Mutating a nanobody against a GYD domain-containing protein

The surface this nanobody covers is a largely hydrophobic pocket, with helices for walls, strands for a floor and charged residues around the rim. It belongs to a GYD domain-containing protein from Chloroflexota.

Target sequence: MPKYVTLFNFTSQGITEVKTSPGRMKAAKEGIEALGGTMTEFLVTMGRYDGVVSYELPDDETAAMFLLKTGALGFVSTETMRAFDVDEFEGITDKI

Starting nanobody: EVQLVESGGGLVQPGGSLRLSCAASGRTFDLDLMGWYRQAPGKGRELVAGIVTDAGITGYADSVKGRFTISRDNAKNTLYLQMNSLRPEDTAVYYCAFGKFVGLFPPPDSKEYWGQGTLVTVSS

Predicted structure:
Amino acid sequence: MPKYVTLFNFTSQGITEVKTSPGRMKAAKEGIEALGGTMTEFLVTMGRYDGVVSYELPDDETAAMFLLKTGALGFVSTETMRAFDVDEFEGITDKI
Amino acid sequence: EVQLVESGGGLVQPGGSLRLSCAASGRTFDLDLMGWYRQAPGKGRELVAGIVTDAGITGYADSVKGRFTISRDNAKNTLYLQMNSLRPEDTAVYYCAFGKFVGLFPPPDSKEYWGQGTLVTVSS
């Protein structure tokens, strides 16, 4: 199943409601699972980004839809990367 | 306003099958995430299966994969759960729920519509 890493920042709207973030983060896991996915990690961070989430979804189209819905809420802005773990990456490098 | 009515629960022996139905009334054209949840005695409510209607994407809890199938009949406004190879641990009240798919930071007060539940008992 494809893996993704999403970096996010709270928008101006999101930071004014930041106290609601823990409840929203807990609810996000159920939404990913309802799509047949798995959420591996969901962390708030300090620095250039406000957090990171790693997860799996069935395909890129599902991930794109999920991220568009995320952006439409106006709570965060995101940068998303398709990801590979060490074993998956070894399988890729074995072919070159 | 949306109202959901579950049916199809009952008593069944281990290894048996049941088909649950969730009939929706009201306007559902804005609601694109639908699912079945269950609550066993003394436990919290847990996801069983979900579907995103327009994309046709389905998801299942690990405990039911390969045994349960979620489906929807758009013409009848009805959500189904086909439950095969039932086990005693599947005994629970089963609820359907309809809502909007909202991504990583769903609002804490997002309205979802819930049915009243239908009891499934798997026992010898």

Numbering runs sequentially along each chain, without an antibody scheme. At the start, the binder's CDR3 loop puts Leu104 and Phe105 into the pocket, its CDR2 lies against target Ala34, Leu35 and Met65, and its CDR1 Asp32 pairs with target Lys69.

All structures here are predicted, and each binding verdict is computed from them, not measured. Each step mutates the parent, meaning the best design so far.

1. Does G50F+T58G+L104Q disrupt the binder's association with the target? Result: Yes, predicted association is severely disrupted, and the parent stays. Binder Gly50 and Thr58 only graze the target, whereas Leu104 nestles among target Phe42, Val53, Phe66 and Thr70. The variant has no reliable pose. Burying a polar glutamine there is a plausible cost, though the CDR2 mutations may contribute.

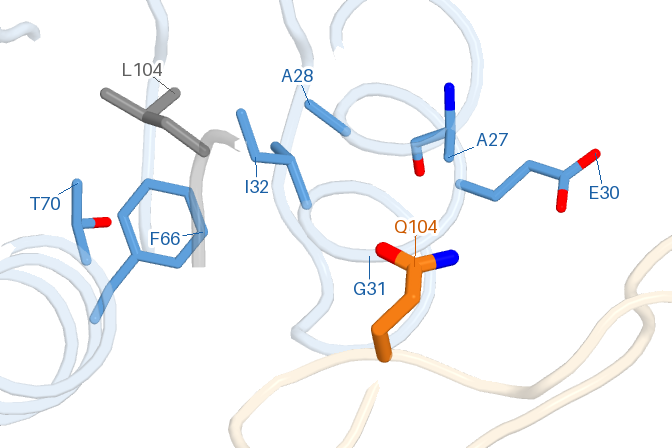
L104Q laid onto the parent's pose near target Ala28, Phe66 and Thr70, with the old side chain gray, the new one orange and target residues blue. Throughout, dashed lines are the polar contacts of just the one model drawn; some don't hold up in repeat predictions, and the text doesn't count them.

2. What does T58S+L104M do to affinity for the target? Result: It raises predicted affinity, and this variant becomes the parent. Binder Met104 keeps the backbone hydrogen bond to target Thr70 and trades target Phe42 and Val53 for Thr6, Ala28 and Tyr55. Its flexible, unbranched chain may suit the pocket, although Ser58, still peripheral, arrives with it. As the pose shifts, framework Arg45 gains a backbone hydrogen bond to target Lys26, while binder Phe101 leaves target Leu35, Met65 and Phe66.

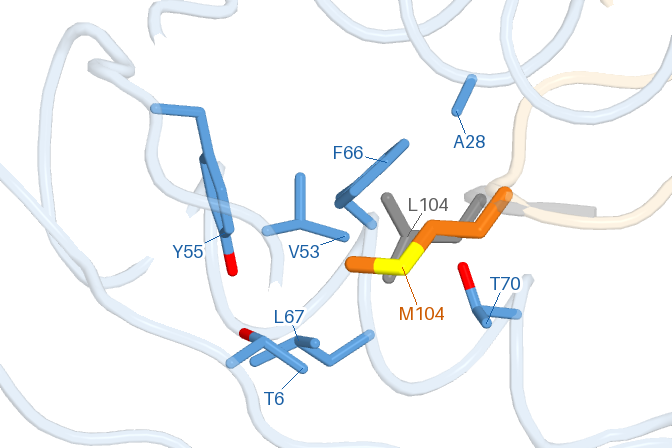
L104M among target Thr6, Ala28, Tyr55, Phe66 and Thr70.

3. Could you check whether D54W+G59F+P108L gives the target a stronger partner than the parent? Result: No, a weaker one is predicted. In CDR2, Trp54 exchanges a salt bridge with target Lys69 for packing, and Phe59 loses the backbone hydrogen bond to target Ala34. In CDR3, Leu108 gives up target Glu17 and Phe75. The pose shifts, and the added hydrophobic contact apparently cannot repay these losses.

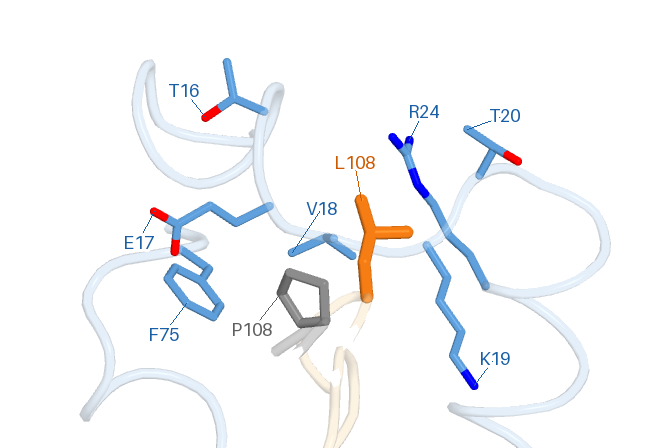
P108L near target Glu17, Thr20 and Phe75.

4. Can the F101W+M104L+P108R variant out-bind the parent? Result: No, it is predicted to fall short. Binder Trp101 rests on target Leu73, as phenylalanine does. In a shifted pose, binder Leu104 loses target Thr6, Ala28 and Tyr55, and Arg108 moves from target Glu17 and Phe75 to Gly23. Poorer packing at either site could be responsible.

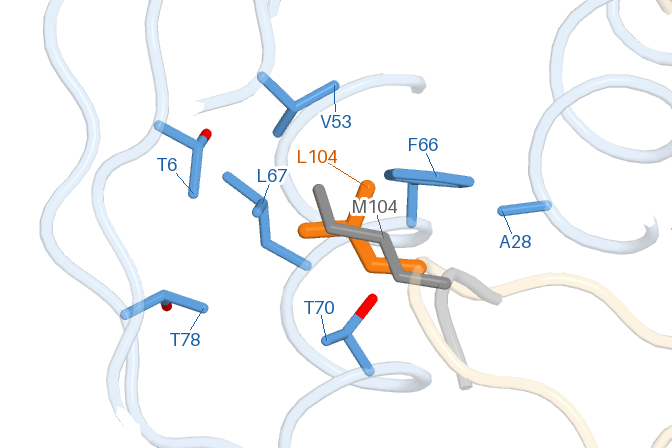
M104L among target Thr6, Val53, Phe66 and Thr70.

5. How does K100S+M104R+F105Y alter the way the binder recognises the target? Result: Predicted recognition worsens greatly, leaving no dependable pose. Binder Lys100 only brushes target Glu30, but Met104 fills the pocket and Phe105 sits among target Phe8, Phe10, Phe42 and Val76. A charge and a hydroxyl probably suit these oily surroundings poorly.

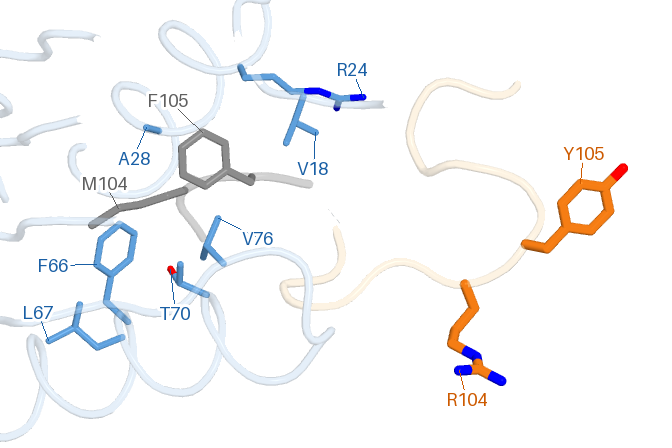
M104R+F105Y laid onto the parent's pose near target Arg24, Phe66 and Val76.

6. Does V52L+G59H+F105I disrupt association with the target? Result: Yes, modelled association is badly disrupted, and the binder's placement becomes uncertain. In the parent, Val52 lies on target Ala34 and Leu35, and Gly59 bonds to the backbone of that alanine. Larger residues may crowd this close approach, while Ile105 lacks the ring that meets the target's aromatic cluster.

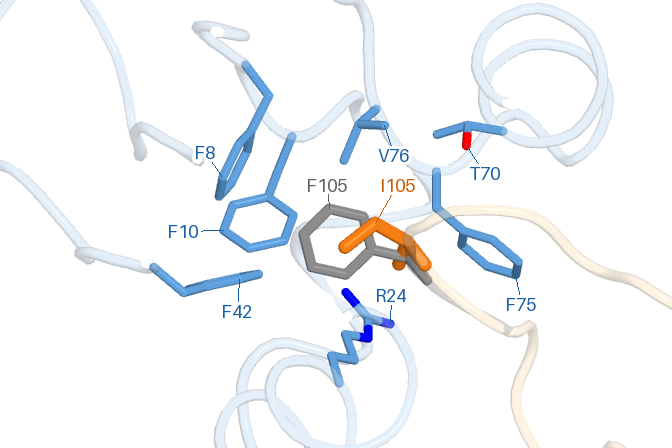
F105I among target Phe8, Phe10, Phe42 and Val76.

7. What does A55V+S58T do to affinity? Result: It lowers predicted affinity. Each mutation slightly enlarges a CDR2 side chain, yet binder position 55 still rests on target Met65, and position 58 still skims target Ala34 and Gly36. The contacts do not explain the decline.

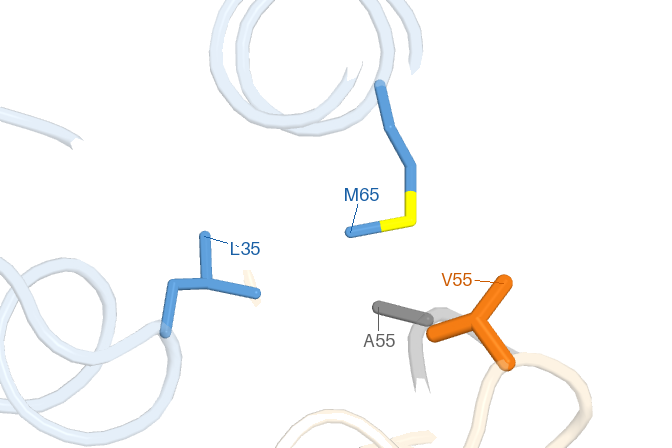
A55V beside target Leu35 and Met65.

8. Could you check whether V102S+P106L gives the target a stronger partner? Result: No, a roughly equivalent one is predicted, so the parent stays. Binder Ser102 loses valine's packing against target Gly31, Leu35 and Lys69, while Leu106 keeps proline's contact with target Ala27. Binder Phe101 moves onto target Gly31, Leu35 and Met65, which may compensate.

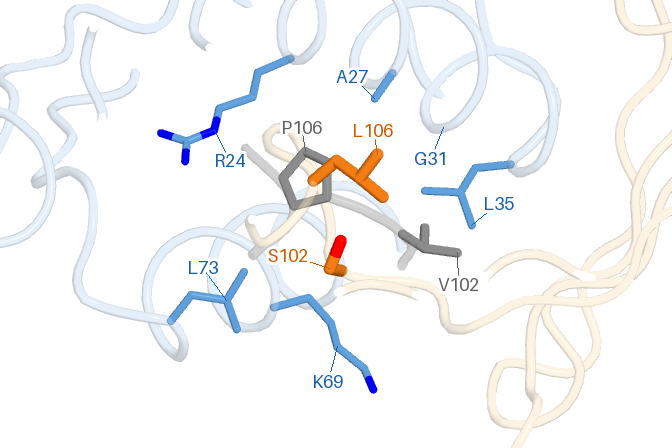
V102S+P106L near target Ala27, Gly31, Leu35 and Lys69.

9. Can the V52Y+G59Y+G103Y variant out-bind the parent? Result: No, it is predicted to fall far short, with no trustworthy pose. Binder Gly103 lightly touches target Ala27, Ala28, Phe66 and Thr70, while Val52 and Gly59 hug target Ala34. There is probably too little room for tyrosine at one or more of these sites.

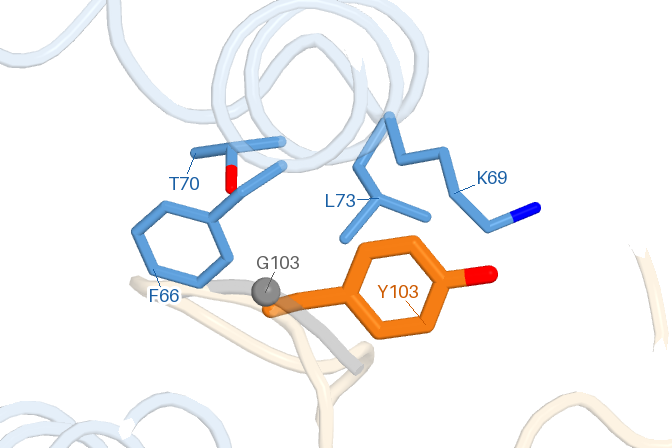
G103Y near target Phe66, Lys69, Thr70 and Leu73.

10. How does D32N+A55V+I57K alter recognition of the target? Result: Predicted recognition is essentially unchanged, and the parent stays. Binder Asn32 loses the salt bridge to target Lys69, while Lys57 gains one to target Asp59 and still lies against target Leu35. Binder Val55 keeps the contact with target Met65. The gain and loss may cancel.

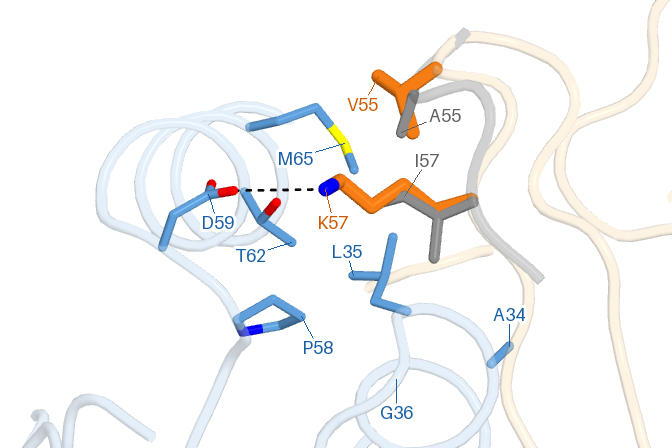
I57K+A55V near target Leu35, Asp59, Thr62 and Met65.

11. Does F101N+P107W disrupt association with the target? Result: Yes, predicted association weakens. Binder Asn101 scarcely reaches target Leu73, and Trp107 leaves target Leu73 and Phe75 for Arg24. Uncovering this hydrophobic edge may outweigh a new salt bridge between binder Lys100 and target Glu30.

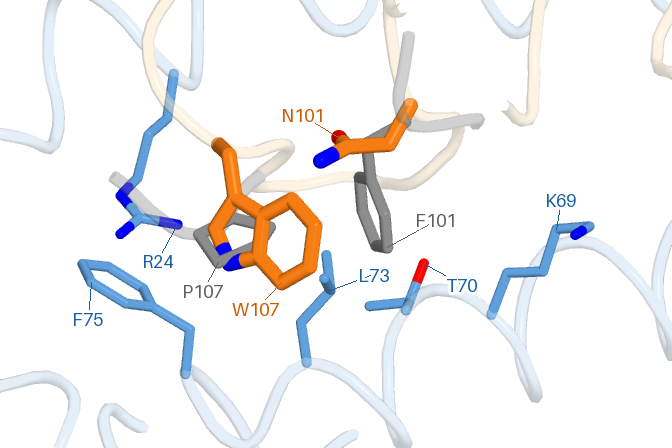
P107W+F101N near target Arg24, Leu73 and Phe75.

12. What does V52S+F101M+P106G do to affinity? Result: It sharply lowers predicted affinity, and no convincing pose emerges. In the parent, Val52 covers target Ala34 and Leu35, Phe101 meets target Leu73, and Pro106 meets target Ala27. Serine offers less hydrophobic surface and glycine may loosen CDR3, but the effects cannot be separated.

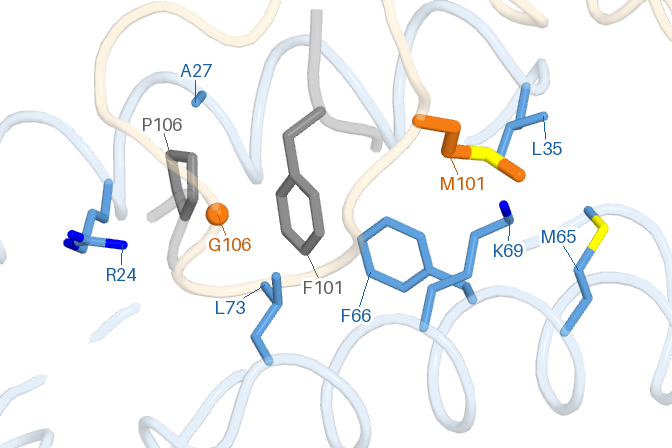
F101M+P106G near target Ala27, Leu35 and Leu73.

13. Could you check whether G103L+M104F+F105W gives the target a stronger partner? Result: No, a far weaker one is predicted, without a settled pose. The parent's CDR3 tip already reaches the pocket floor at target Thr6, Phe8 and Tyr55. All three replacements are hydrophobic but bulkier, so together they probably overfill the space.

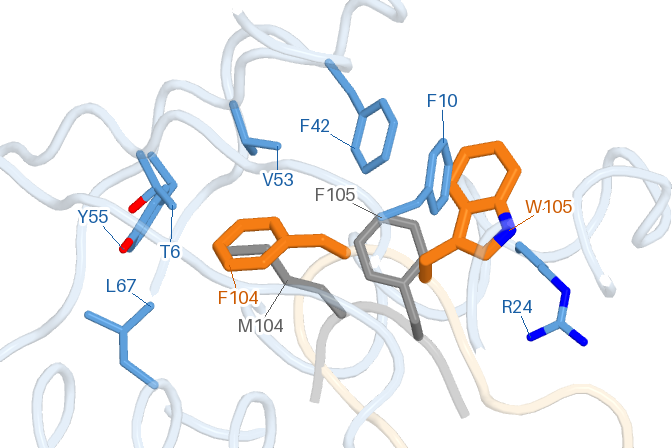
M104F+F105W among target Thr6, Phe10, Phe42 and Tyr55.

14. Can the D54M+G59P+G103R variant out-bind the parent? Result: No, its computed binding falls far short, and it cannot be placed reliably. Binder Met54 cannot keep the salt bridge to target Lys69. Proline at binder position 59 lacks an amide hydrogen and may break the backbone bond to target Ala34, while Arg103 brings bulk and charge to the pocket's mouth.

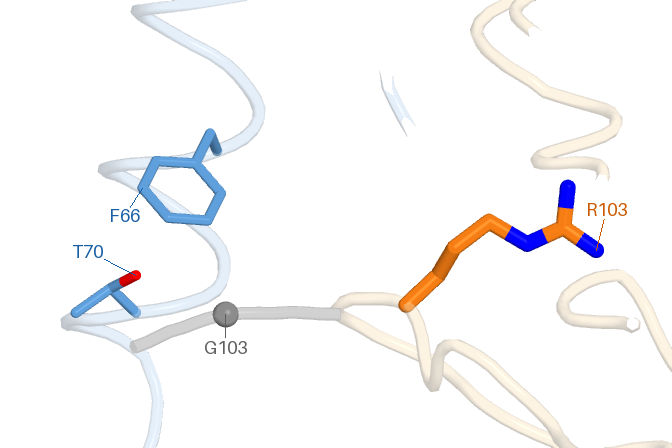
G103R laid onto the parent's pose beside target Phe66 and Thr70.

15. How does F29D+D32N+A55V alter recognition of the target? Result: Predicted recognition improves, and this variant becomes the parent. Binder position 29, in CDR1, has no lasting target contact before or after. Asn32 gives up the salt bridge to target Lys69, Val55 stays on target Met65, and binder Phe101 moves from target Leu73 to Gly31, Leu35 and Phe66. That repacking may help, but a similar move brings no net gain in step 8, so the cause is unclear.

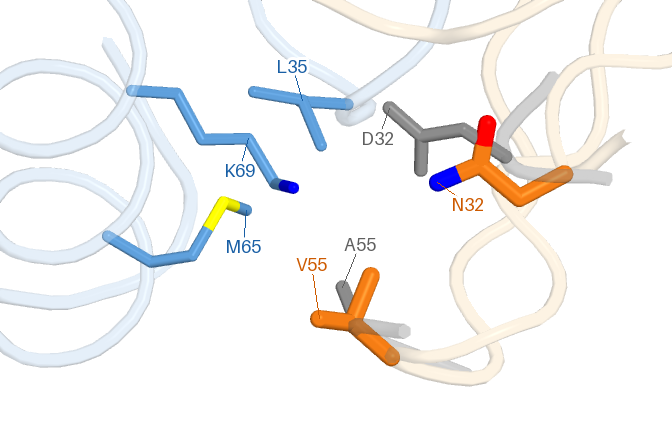
A55V+D32N near target Leu35, Met65 and Lys69.

16. Does V52I+I57V disrupt association with the target? Result: Yes, predicted association is severely disrupted. Binder Ile52 still covers target Ala34 and Leu35, while the shorter Val57 loses target Thr62. The framework contacts with target Lys26 and Glu30 also disappear. Extra bulk at binder position 52 may unsettle a close fit, though these modest changes hardly explain so large a drop.

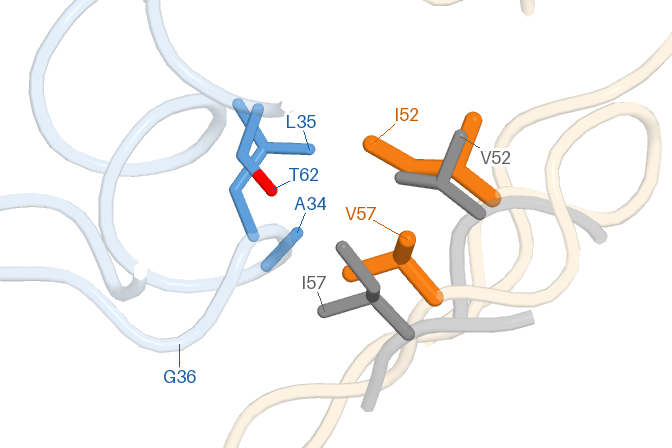
I57V+V52I near target Ala34, Leu35 and Thr62.

17. What does I57K+G99R+F101Y do to affinity? Result: It raises predicted affinity, and the mutations are kept. Binder Lys57 forms a salt bridge with target Asp59 while still lying on target Leu35. In CDR3, Arg99 pairs with target Glu30, where glycine has no steady contact, and Tyr101 moves onto target Leu73. Matching the acidic rim is a likely benefit, though no mutation is tested alone.

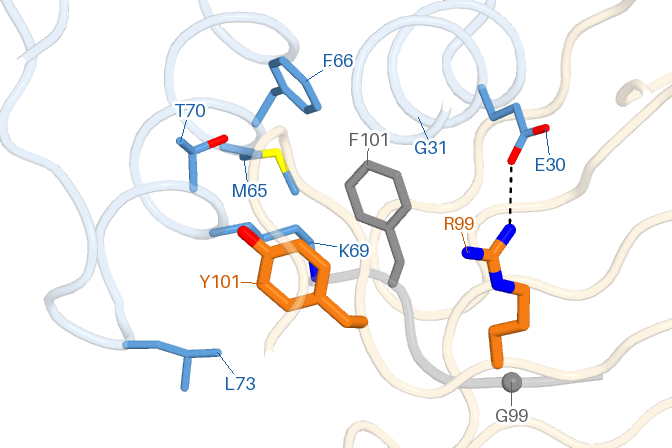
F101Y+G99R near target Glu30, Lys69 and Leu73.

The best design comes from step 17 and carries F29D+D32N+A55V+I57K+T58S+G99R+F101Y+L104M. It is predicted to bind far better than the start, with moderate confidence in the modelled interface.

Final nanobody: EVQLVESGGGLVQPGGSLRLSCAASGRTDDLNLMGWYRQAPGKGRELVAGIVTDVGKSGYADSVKGRFTISRDNAKNTLYLQMNSLRPEDTAVYYCAFRKYVGMFPPPDSKEYWGQGTLVTVSS

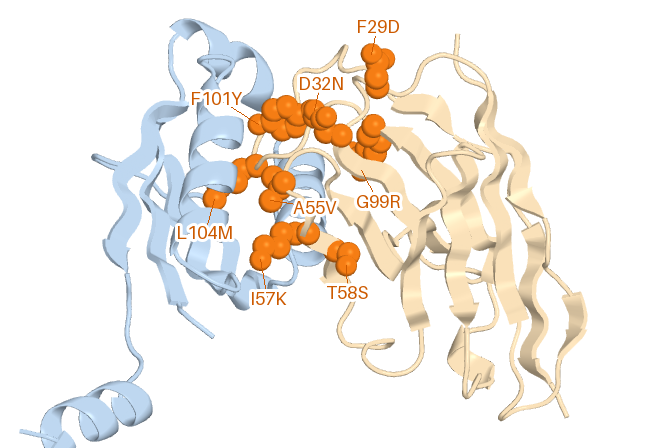
The whole final complex, with the target pale blue, the binder pale orange and side chains that differ from the start as orange spheres.

What does this target want from a binder? The predictions favor a hydrophobic CDR3 tip of the right size: tiny Gly103, flexible Met104 and aromatic Phe105, followed by prolines along the pocket's edge. In CDR2 they favor compact Val52 against target Ala34 and Leu35, with binder Gly59 bonding backbone to backbone. Around the rim they favor complementary charges, with binder Asp54, Lys57 and Arg99 facing target Lys69, Asp59 and Glu30, respectively.

The predictions disfavor polar or bulkier residues at the CDR3 tip, loss of the ring at binder position 105, and every tested replacement of binder Val52, Gly59 or Pro108. Because the mutations always come in groups, these preferences are inferences. Together they point to a binder that fills the pocket without crowding it and keeps its charges at the rim.